# Varying a nanobody against a Gimesia DUF4279 protein

Target, a DUF4279 domain-containing protein from Gimesia: MCVLRLSGPHQKLSASVSNSFIEFREAIASQKDRESGKTTEGESSTYLYSVSNADNDHVPTQISDAVNFLTQRQTELKELLSRDGVEQAILDFAWDFPLDALGQFNRFPLSLIDLCAKLGIEIEVSVYGTSTEKKQK

Starting nanobody, numbered sequentially: QVQLVESGGGLVQPGGSLRLSCAASGSTSNIPLMGWYRQAPGEQRESVASMRDIFNIRYADSVKGRFTISRDNAKNTVALQMNSLKPEDTAVYYCHAIAFLGVGSQQYWGQGTQVTVSS

Predicted starting complex, target first:
Amino acid sequence: MCVLRLSGPHQKLSASVSNSFIEFREAIASQKDRESGKTTEGESSTYLYSVSNADNDHVPTQISDAVNFLTQRQTELKELLSRDGVEQAILDFAWDFPLDALGQFNRFPLSLIDLCAKLGIEIEVSVYGTSTEKKQK
Amino acid sequence: QVQLVESGGGLVQPGGSLRLSCAASGSTSNIPLMGWYRQAPGEQRESVASMRDIFNIRYADSVKGRFTISRDNAKNTVALQMNSLKPEDTAVYYCHAIAFLGVGSQQYWGQGTQVTVSS
Repeated sequence: MCVLRLSGPHQKLSASVSNSFIEFREAIASQKDRESGKTTEGESSTYLYSVSNADNDHVPTQISDAVNFLTQRQTELKELLSRDGVEQAILDFAWDFPLDALGQFNRFPLSLIDLCAKLGIEIEVSVYGTSTEKKQK
Repeated sequence: QVQLVESGGGLVQPGGSLRLSCAASGSTSNIPLMGWYRQAPGEQRESVASMRDIFNIRYADSVKGRFTISRDNAKNTVALQMNSLKPEDTAVYYCHAIAFLGVGSQQYWGQGTQVTVSS
């Protein structure tokens, strides 16, 4: 899975993402404090958009989906990421590493690196160890 | 440094429920992953469930549909709701976290809480 993560002070960030060209979801639900209207001032939050639903072992598809998304939505992303309260943007690639494997080798294309740099998006790789005896695909 | 403290273990009958909780303290500015492992007597430690966020949740096959992991962002806590408990779920349950330290990460473990499912 590949996810766009936006982070910043909750009240500003929540307002800025609520009317965006894509629908964000809150990364971890904050329950009671929001309902009381007493969101802690200065509290940070993270909002997520699924850029690729490709499984964690389908790395080329995740990268292709990310390049296509950034290319097609570059103008809207520039505007969105400039909004008040958007303090960090991360493109997070979740990859599986089979625990009996000798290694895994992946490469980000220059097009992705260039687009992320121009938009102010950091790249993160989240590697999860997986058992090969009980894989589900 | 991060310290993890588990609570909520105990003895229940088969088919019963328990809720485990784990609180992180110390240098907790960014903890991308929290979760649970378990170890039964004479067995190796196994992953039970892990969560980064609503898009990044994993369960062991043996607990899918019975256990639910959740996190509270404000409290730096992770919880495990365990329903339809079986004798095979008897183990010491360990809280696990991966926290960012600069540009890298490090793992942390709790001391464990006993869960016993017995008639």

All structures and binding changes were computed by a predictive model, not measured.

## Trial 1

Binder Phe100, in CDR3, which lay against target Glu124, was changed to Tyr. Predicted target engagement improved over the starting design. Tyr100 kept the contact and added a hydrogen bond to Glu124, so its hydroxyl probably helped by partnering the carboxylate. This variant became the parent.

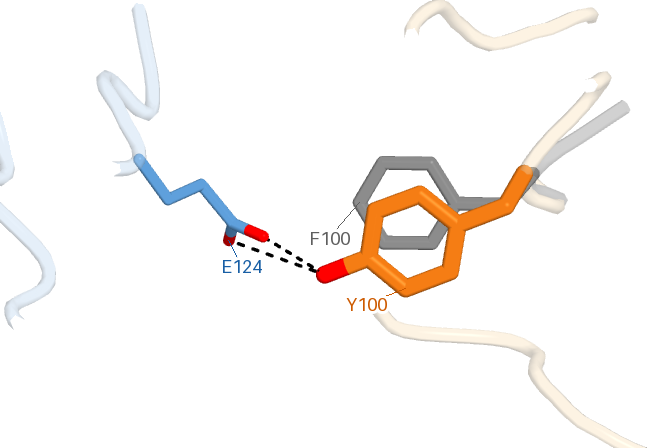
Phe100 to Tyr, with the old side chain gray, the new one orange and target Glu124 blue. In every panel, a dashed line is a polar contact in that particular model; the text goes by what most predictions agree on, which may be fewer bonds.

## Trial 2

In CDR2, Ile54 to Thr accompanied Phe55 to Val. Ile54 had touched target Arg25 and shared a backbone hydrogen bond with Ala27, while Phe55 had covered target Met1, Val3, Arg25, Leu48 and Ser50. In the model, the pair appeared to compromise binding severely. No reliable binding arrangement emerged, perhaps because the smaller side chains buried too little nonpolar surface.

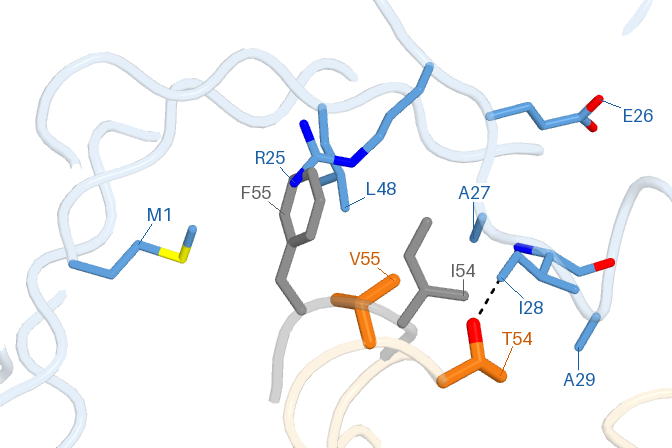
Ile54 to Thr and Phe55 to Val near target Met1, Arg25, Ala27 and Leu48.

## Trial 3

Arg52 to Glu, in CDR2, was combined with Tyr100 to Lys. Arg52 had formed salt bridges with target Asp92 and Glu124, hydrogen-bonded to Ser126 and rested against the like-charged Arg5. Tyr100 had bonded to target Glu124. The binder bearing both was predicted to engage far less tightly than the parent and could not be placed confidently. Glu52 may have been repelled by the two carboxylates, though the tyrosine was also lost.

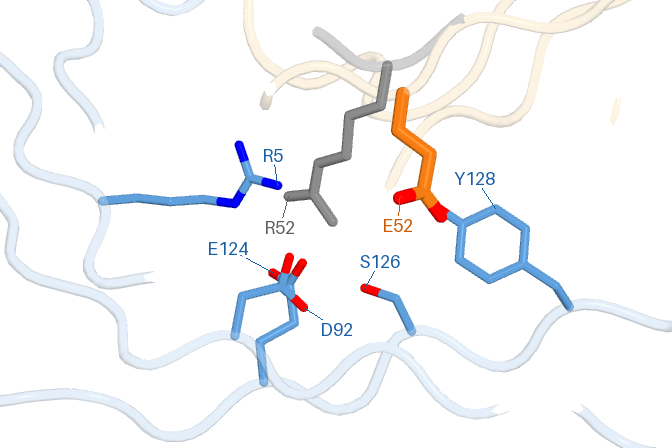
Arg52 to Glu, overlaid on the parent's pose, with target Arg5, Asp92 and Glu124.

## Trial 4

Binder Leu33, a CDR1 residue resting on target Tyr128, became Asp. The computed effect was a large drop in engagement relative to the parent. The binding position became uncertain, plausibly because a carboxylate is costly to bury against an aromatic ring.

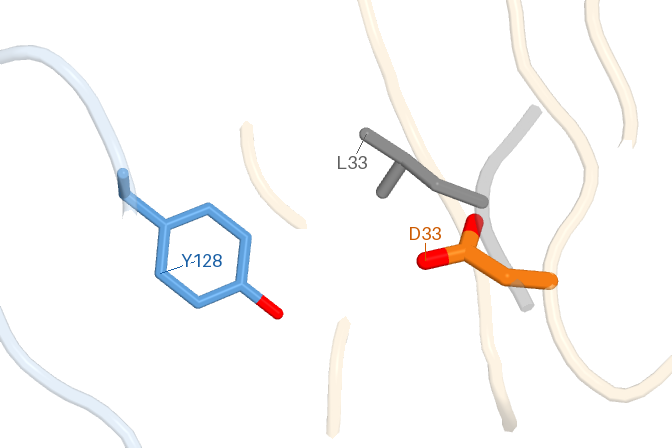
Leu33 to Asp beside target Tyr128.

## Trial 5

Ile54 to Tyr was paired with Arg58 to Ile in CDR2. Ile54 had contacted target Arg25 and Ala27; Arg58 had made a salt bridge with target Asp96 and leaned on Tyr128. The prediction indicated much weaker binding, without a dependable pose. Crowding by the new ring, loss of the salt bridge, or both could have been responsible.

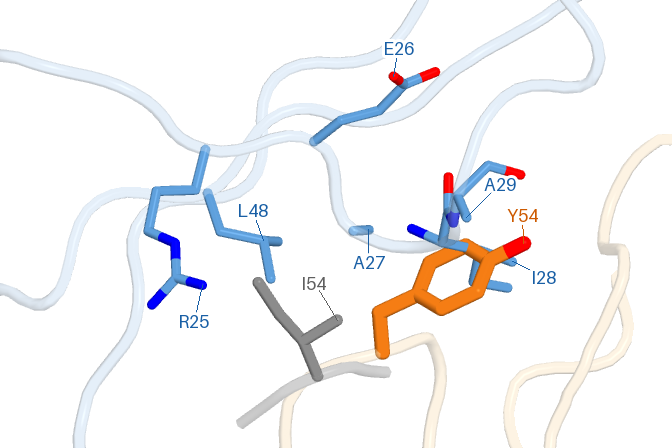
Ile54 to Tyr, overlaid on the parent's pose, near target Arg25, Ala27 and Ile28.

## Trial 6

This trial joined Arg52 to Tyr with Asn56 to Gln in the binder's CDR2. Arg52 had paired with target Asp92 and Glu124, whereas Asn56 had only grazed target Arg5, Ala94 and Tyr128. The variant was expected to hold the target far less tightly than the parent. Its placement was unresolved, with the lost positive charge a plausible but unisolated cause.

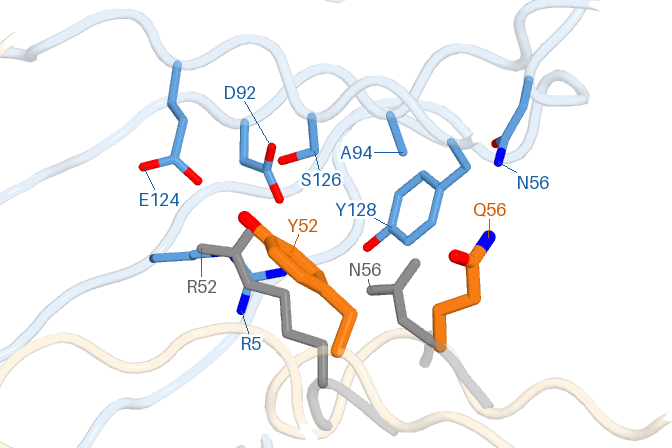
Arg52 to Tyr and Asn56 to Gln, superimposed on the parent's pose, with target Asp92, Glu124 and Tyr128.

## Trial 7

Phe55 to Pro came with Tyr100 to Phe. Phe55 had covered the target patch around Val3 and Leu48, and Tyr100 had bonded to target Glu124. Modelled engagement fell far below the parent's, and no trustworthy complex resulted. Besides undoing the first trial's replacement, the pair removed a broad aromatic contact, and proline may have distorted CDR2.

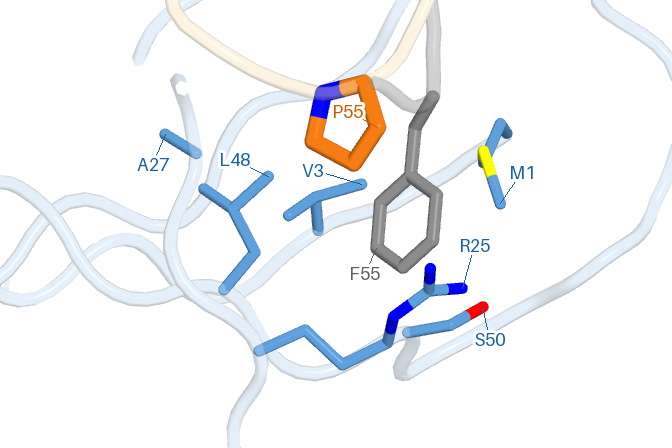
Phe55 to Pro, overlaid on the parent's pose, with target Met1, Val3, Leu48 and Ser50.

## Trial 8

Pro32 to Ala, in CDR1, accompanied Arg52 to Lys. Pro32 had made no consistent target contact; Arg52 had engaged target Arg5, Asp92, Glu124 and Ser126. According to the model, the pair appeared to boost binding.

Lys52 retained both salt bridges and the hydrogen bond, staying near target Arg5 without pressing against it. Arg5 gained a hydrogen bond with binder Tyr100 but lost its salt bridge with binder Asp53, which now sat near the like-charged target Asp92. Binder Phe55 lost contact with target Arg25. The slimmer lysine may have suited this charged cluster, or alanine may have relaxed CDR1. Both replacements joined Tyr100 in the new parent.

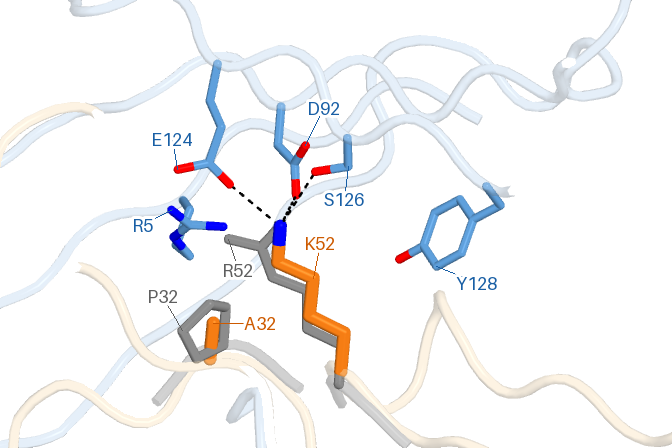
Arg52 to Lys and Pro32 to Ala with target Arg5, Asp92, Glu124 and Ser126.

## Trial 9

Arg58 to Met was tried with Tyr100 to Gln. Arg58 had contacted target Asp96 and Tyr128, and Tyr100 had hydrogen-bonded to target Arg5 and Glu124. The resulting binder was predicted to engage much less tightly than the parent. Met58 still touched Tyr128 but offered no salt bridge, and Gln100 scarcely reached Glu124. The missing polar interactions probably explained the decline.

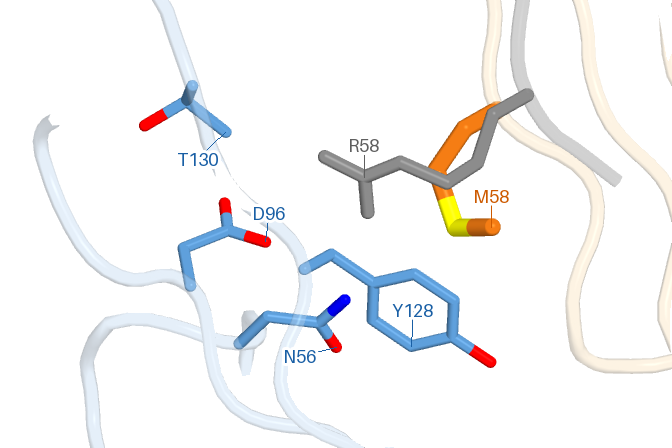
Arg58 to Met near target Asp96, Tyr128 and Thr130.

## Trial 10

Phe55 to Leu was combined with Tyr100 to Arg. Phe55 had covered target Met1, Val3, Leu48 and Ser50, while Tyr100 had linked target Arg5 and Glu124. Predicted engagement was sharply reduced relative to the parent. Leu55 reached only Val3 and Leu48, and Arg100 formed a salt bridge with Glu124 but approached the positive Arg5. Binder Leu33 also lost contact with target Tyr128. Repulsion and thinner packing may have outweighed the new bridge.

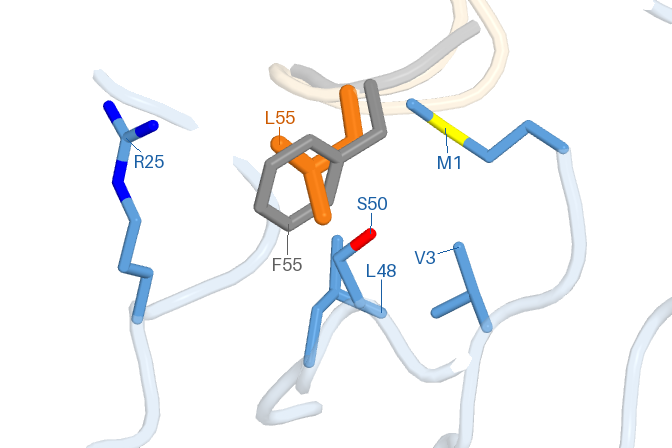
Phe55 to Leu with target Met1, Val3, Leu48 and Ser50.

## Trial 11

Binder Leu33, which sat against target Tyr128, became Ile. In the prediction, this appeared to weaken binding. Ile33 still touched the ring, so the contacts offered no clear explanation; its different branching may have fitted less well.

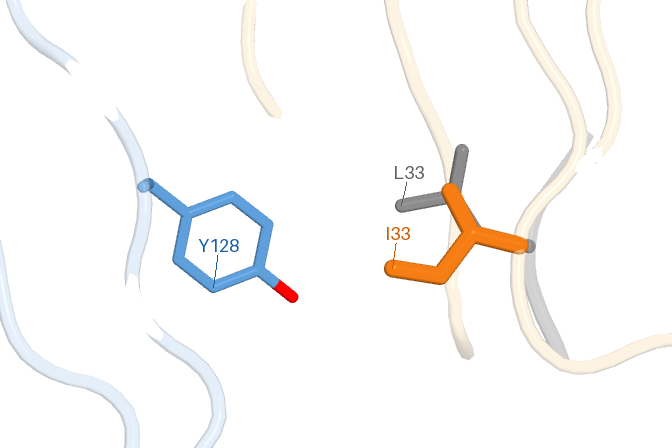
Leu33 to Ile beside target Tyr128.

## Trial 12

Leu33 to Arg altered the same contact with target Tyr128. The binder bearing it was computed to engage far less tightly than the parent. Arg33 kept the contact and even hydrogen-bonded to Tyr128, but partly burying a charge may have cost more than that bond returned.

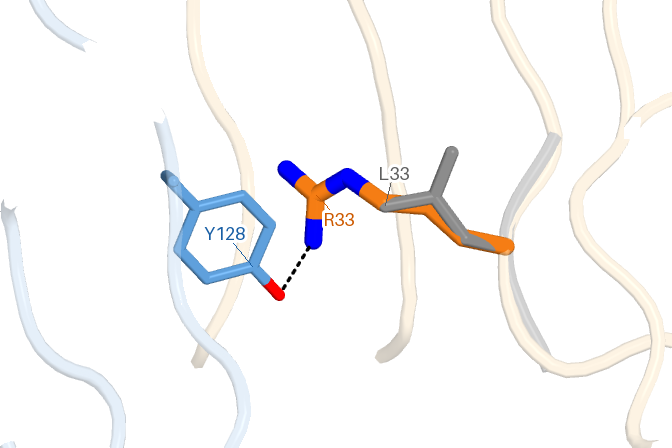
Leu33 to Arg beside target Tyr128.

## Trial 13

Lys52 to Pro was paired with Ile54 to Ala. Lys52 had bonded to target Asp92, Glu124 and Ser126, and Ile54 had lain along target Arg25 and Ala27. The modelled effect was a steep loss of engagement against the parent, leaving the pose uncertain. Lost charge, reduced packing and a constrained backbone could all have contributed.

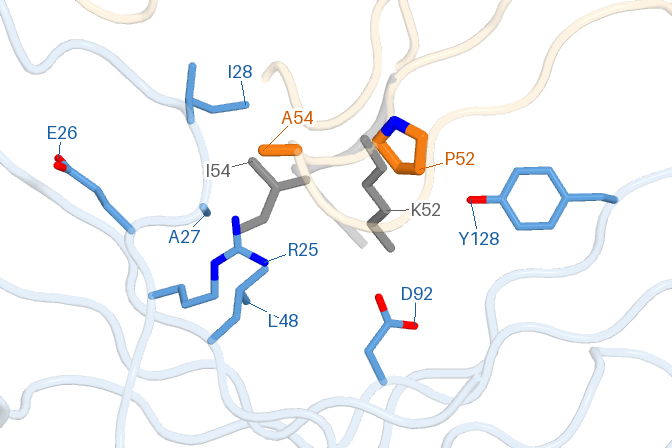
Lys52 to Pro and Ile54 to Ala, superimposed on the parent's pose, with target Arg25, Ala27 and Asp92.

## Trial 14

Lys52 to Arg accompanied Phe55 to Leu. Lys52 had bridged target Asp92 and Glu124, and Phe55 had spanned target Met1, Val3, Leu48 and Ser50. The model suggested that the pair compromised binding. Arg52 kept the bridges and pressed on target Arg5 again, which regained binder Asp53 as a partner and lost its bond to Tyr100. Leu55 touched only Leu48. Either the rearranged network or the smaller nonpolar contact could have mattered.

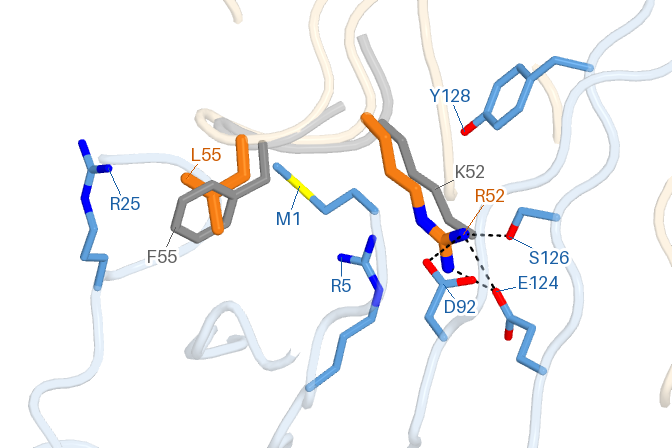
Lys52 to Arg and Phe55 to Leu with target Met1, Arg5, Asp92 and Glu124.

## Trial 15

Binder Phe55, lying over target Met1, Val3, Leu48 and Ser50, became Tyr. This variant was predicted to engage about as tightly as the parent. Tyr55 kept the same contacts, suggesting that the ring mattered and the hydroxyl added little. The parent was retained.

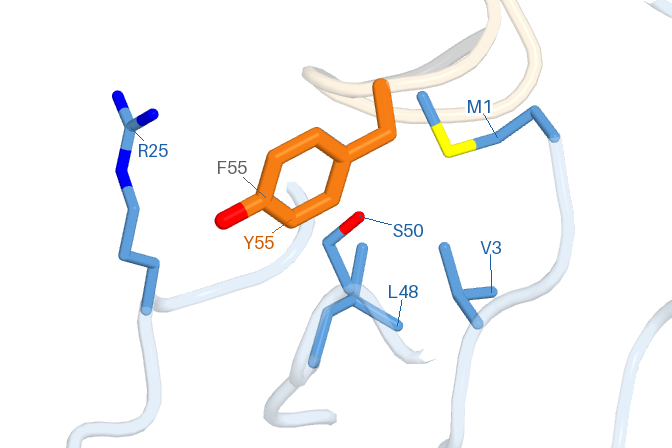
Phe55 to Tyr with target Met1, Val3, Leu48 and Ser50.

## What the target wants from a binder

The best design came from trial 8, carried Pro32 to Ala, Arg52 to Lys and Phe100 to Tyr, and was predicted to bind far better than the starting nanobody.

Final sequence: QVQLVESGGGLVQPGGSLRLSCAASGSTSNIALMGWYRQAPGEQRESVASMKDIFNIRYADSVKGRFTISRDNAKNTVALQMNSLKPEDTAVYYCHAIAYLGVGSQQYWGQGTQVTVSS

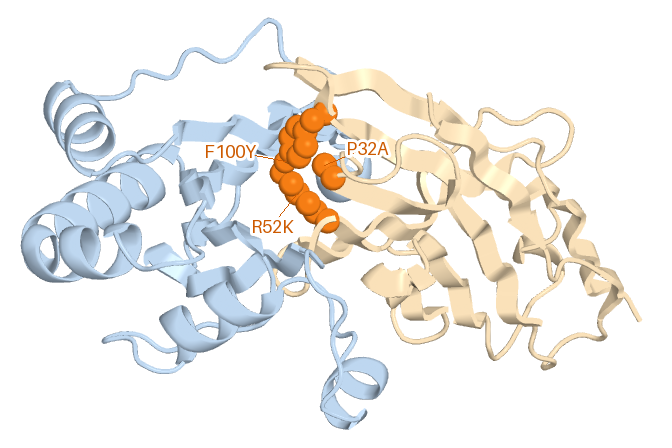
The final complex, with the target pale blue, the binder pale orange and the changed side chains as orange spheres.

The predictions favored a positive residue at binder position 52, facing target Asp92 and Glu124, with Lys doing best alongside Ala32. They favored Tyr at 100, hydrogen-bonding to target Glu124 and Arg5, the only gain traced to a single replacement. At 33, Leu suited target Tyr128 better than Ile and far better than Asp or Arg.

Position 55 accepted either Phe or Tyr over the target's Val3 and Leu48 patch. Keeping Ile54 against target Arg25 and Ala27, and Arg58 paired with target Asp96, also seemed preferable, although both were varied only in paired replacements.

The predictions argued against charge at 33 and, from combined replacements only, against removing the positive charges at 52 or 58, shrinking 54 or 55, putting proline at 52 or 55, and exchanging Tyr100 for Lys, Gln or Arg.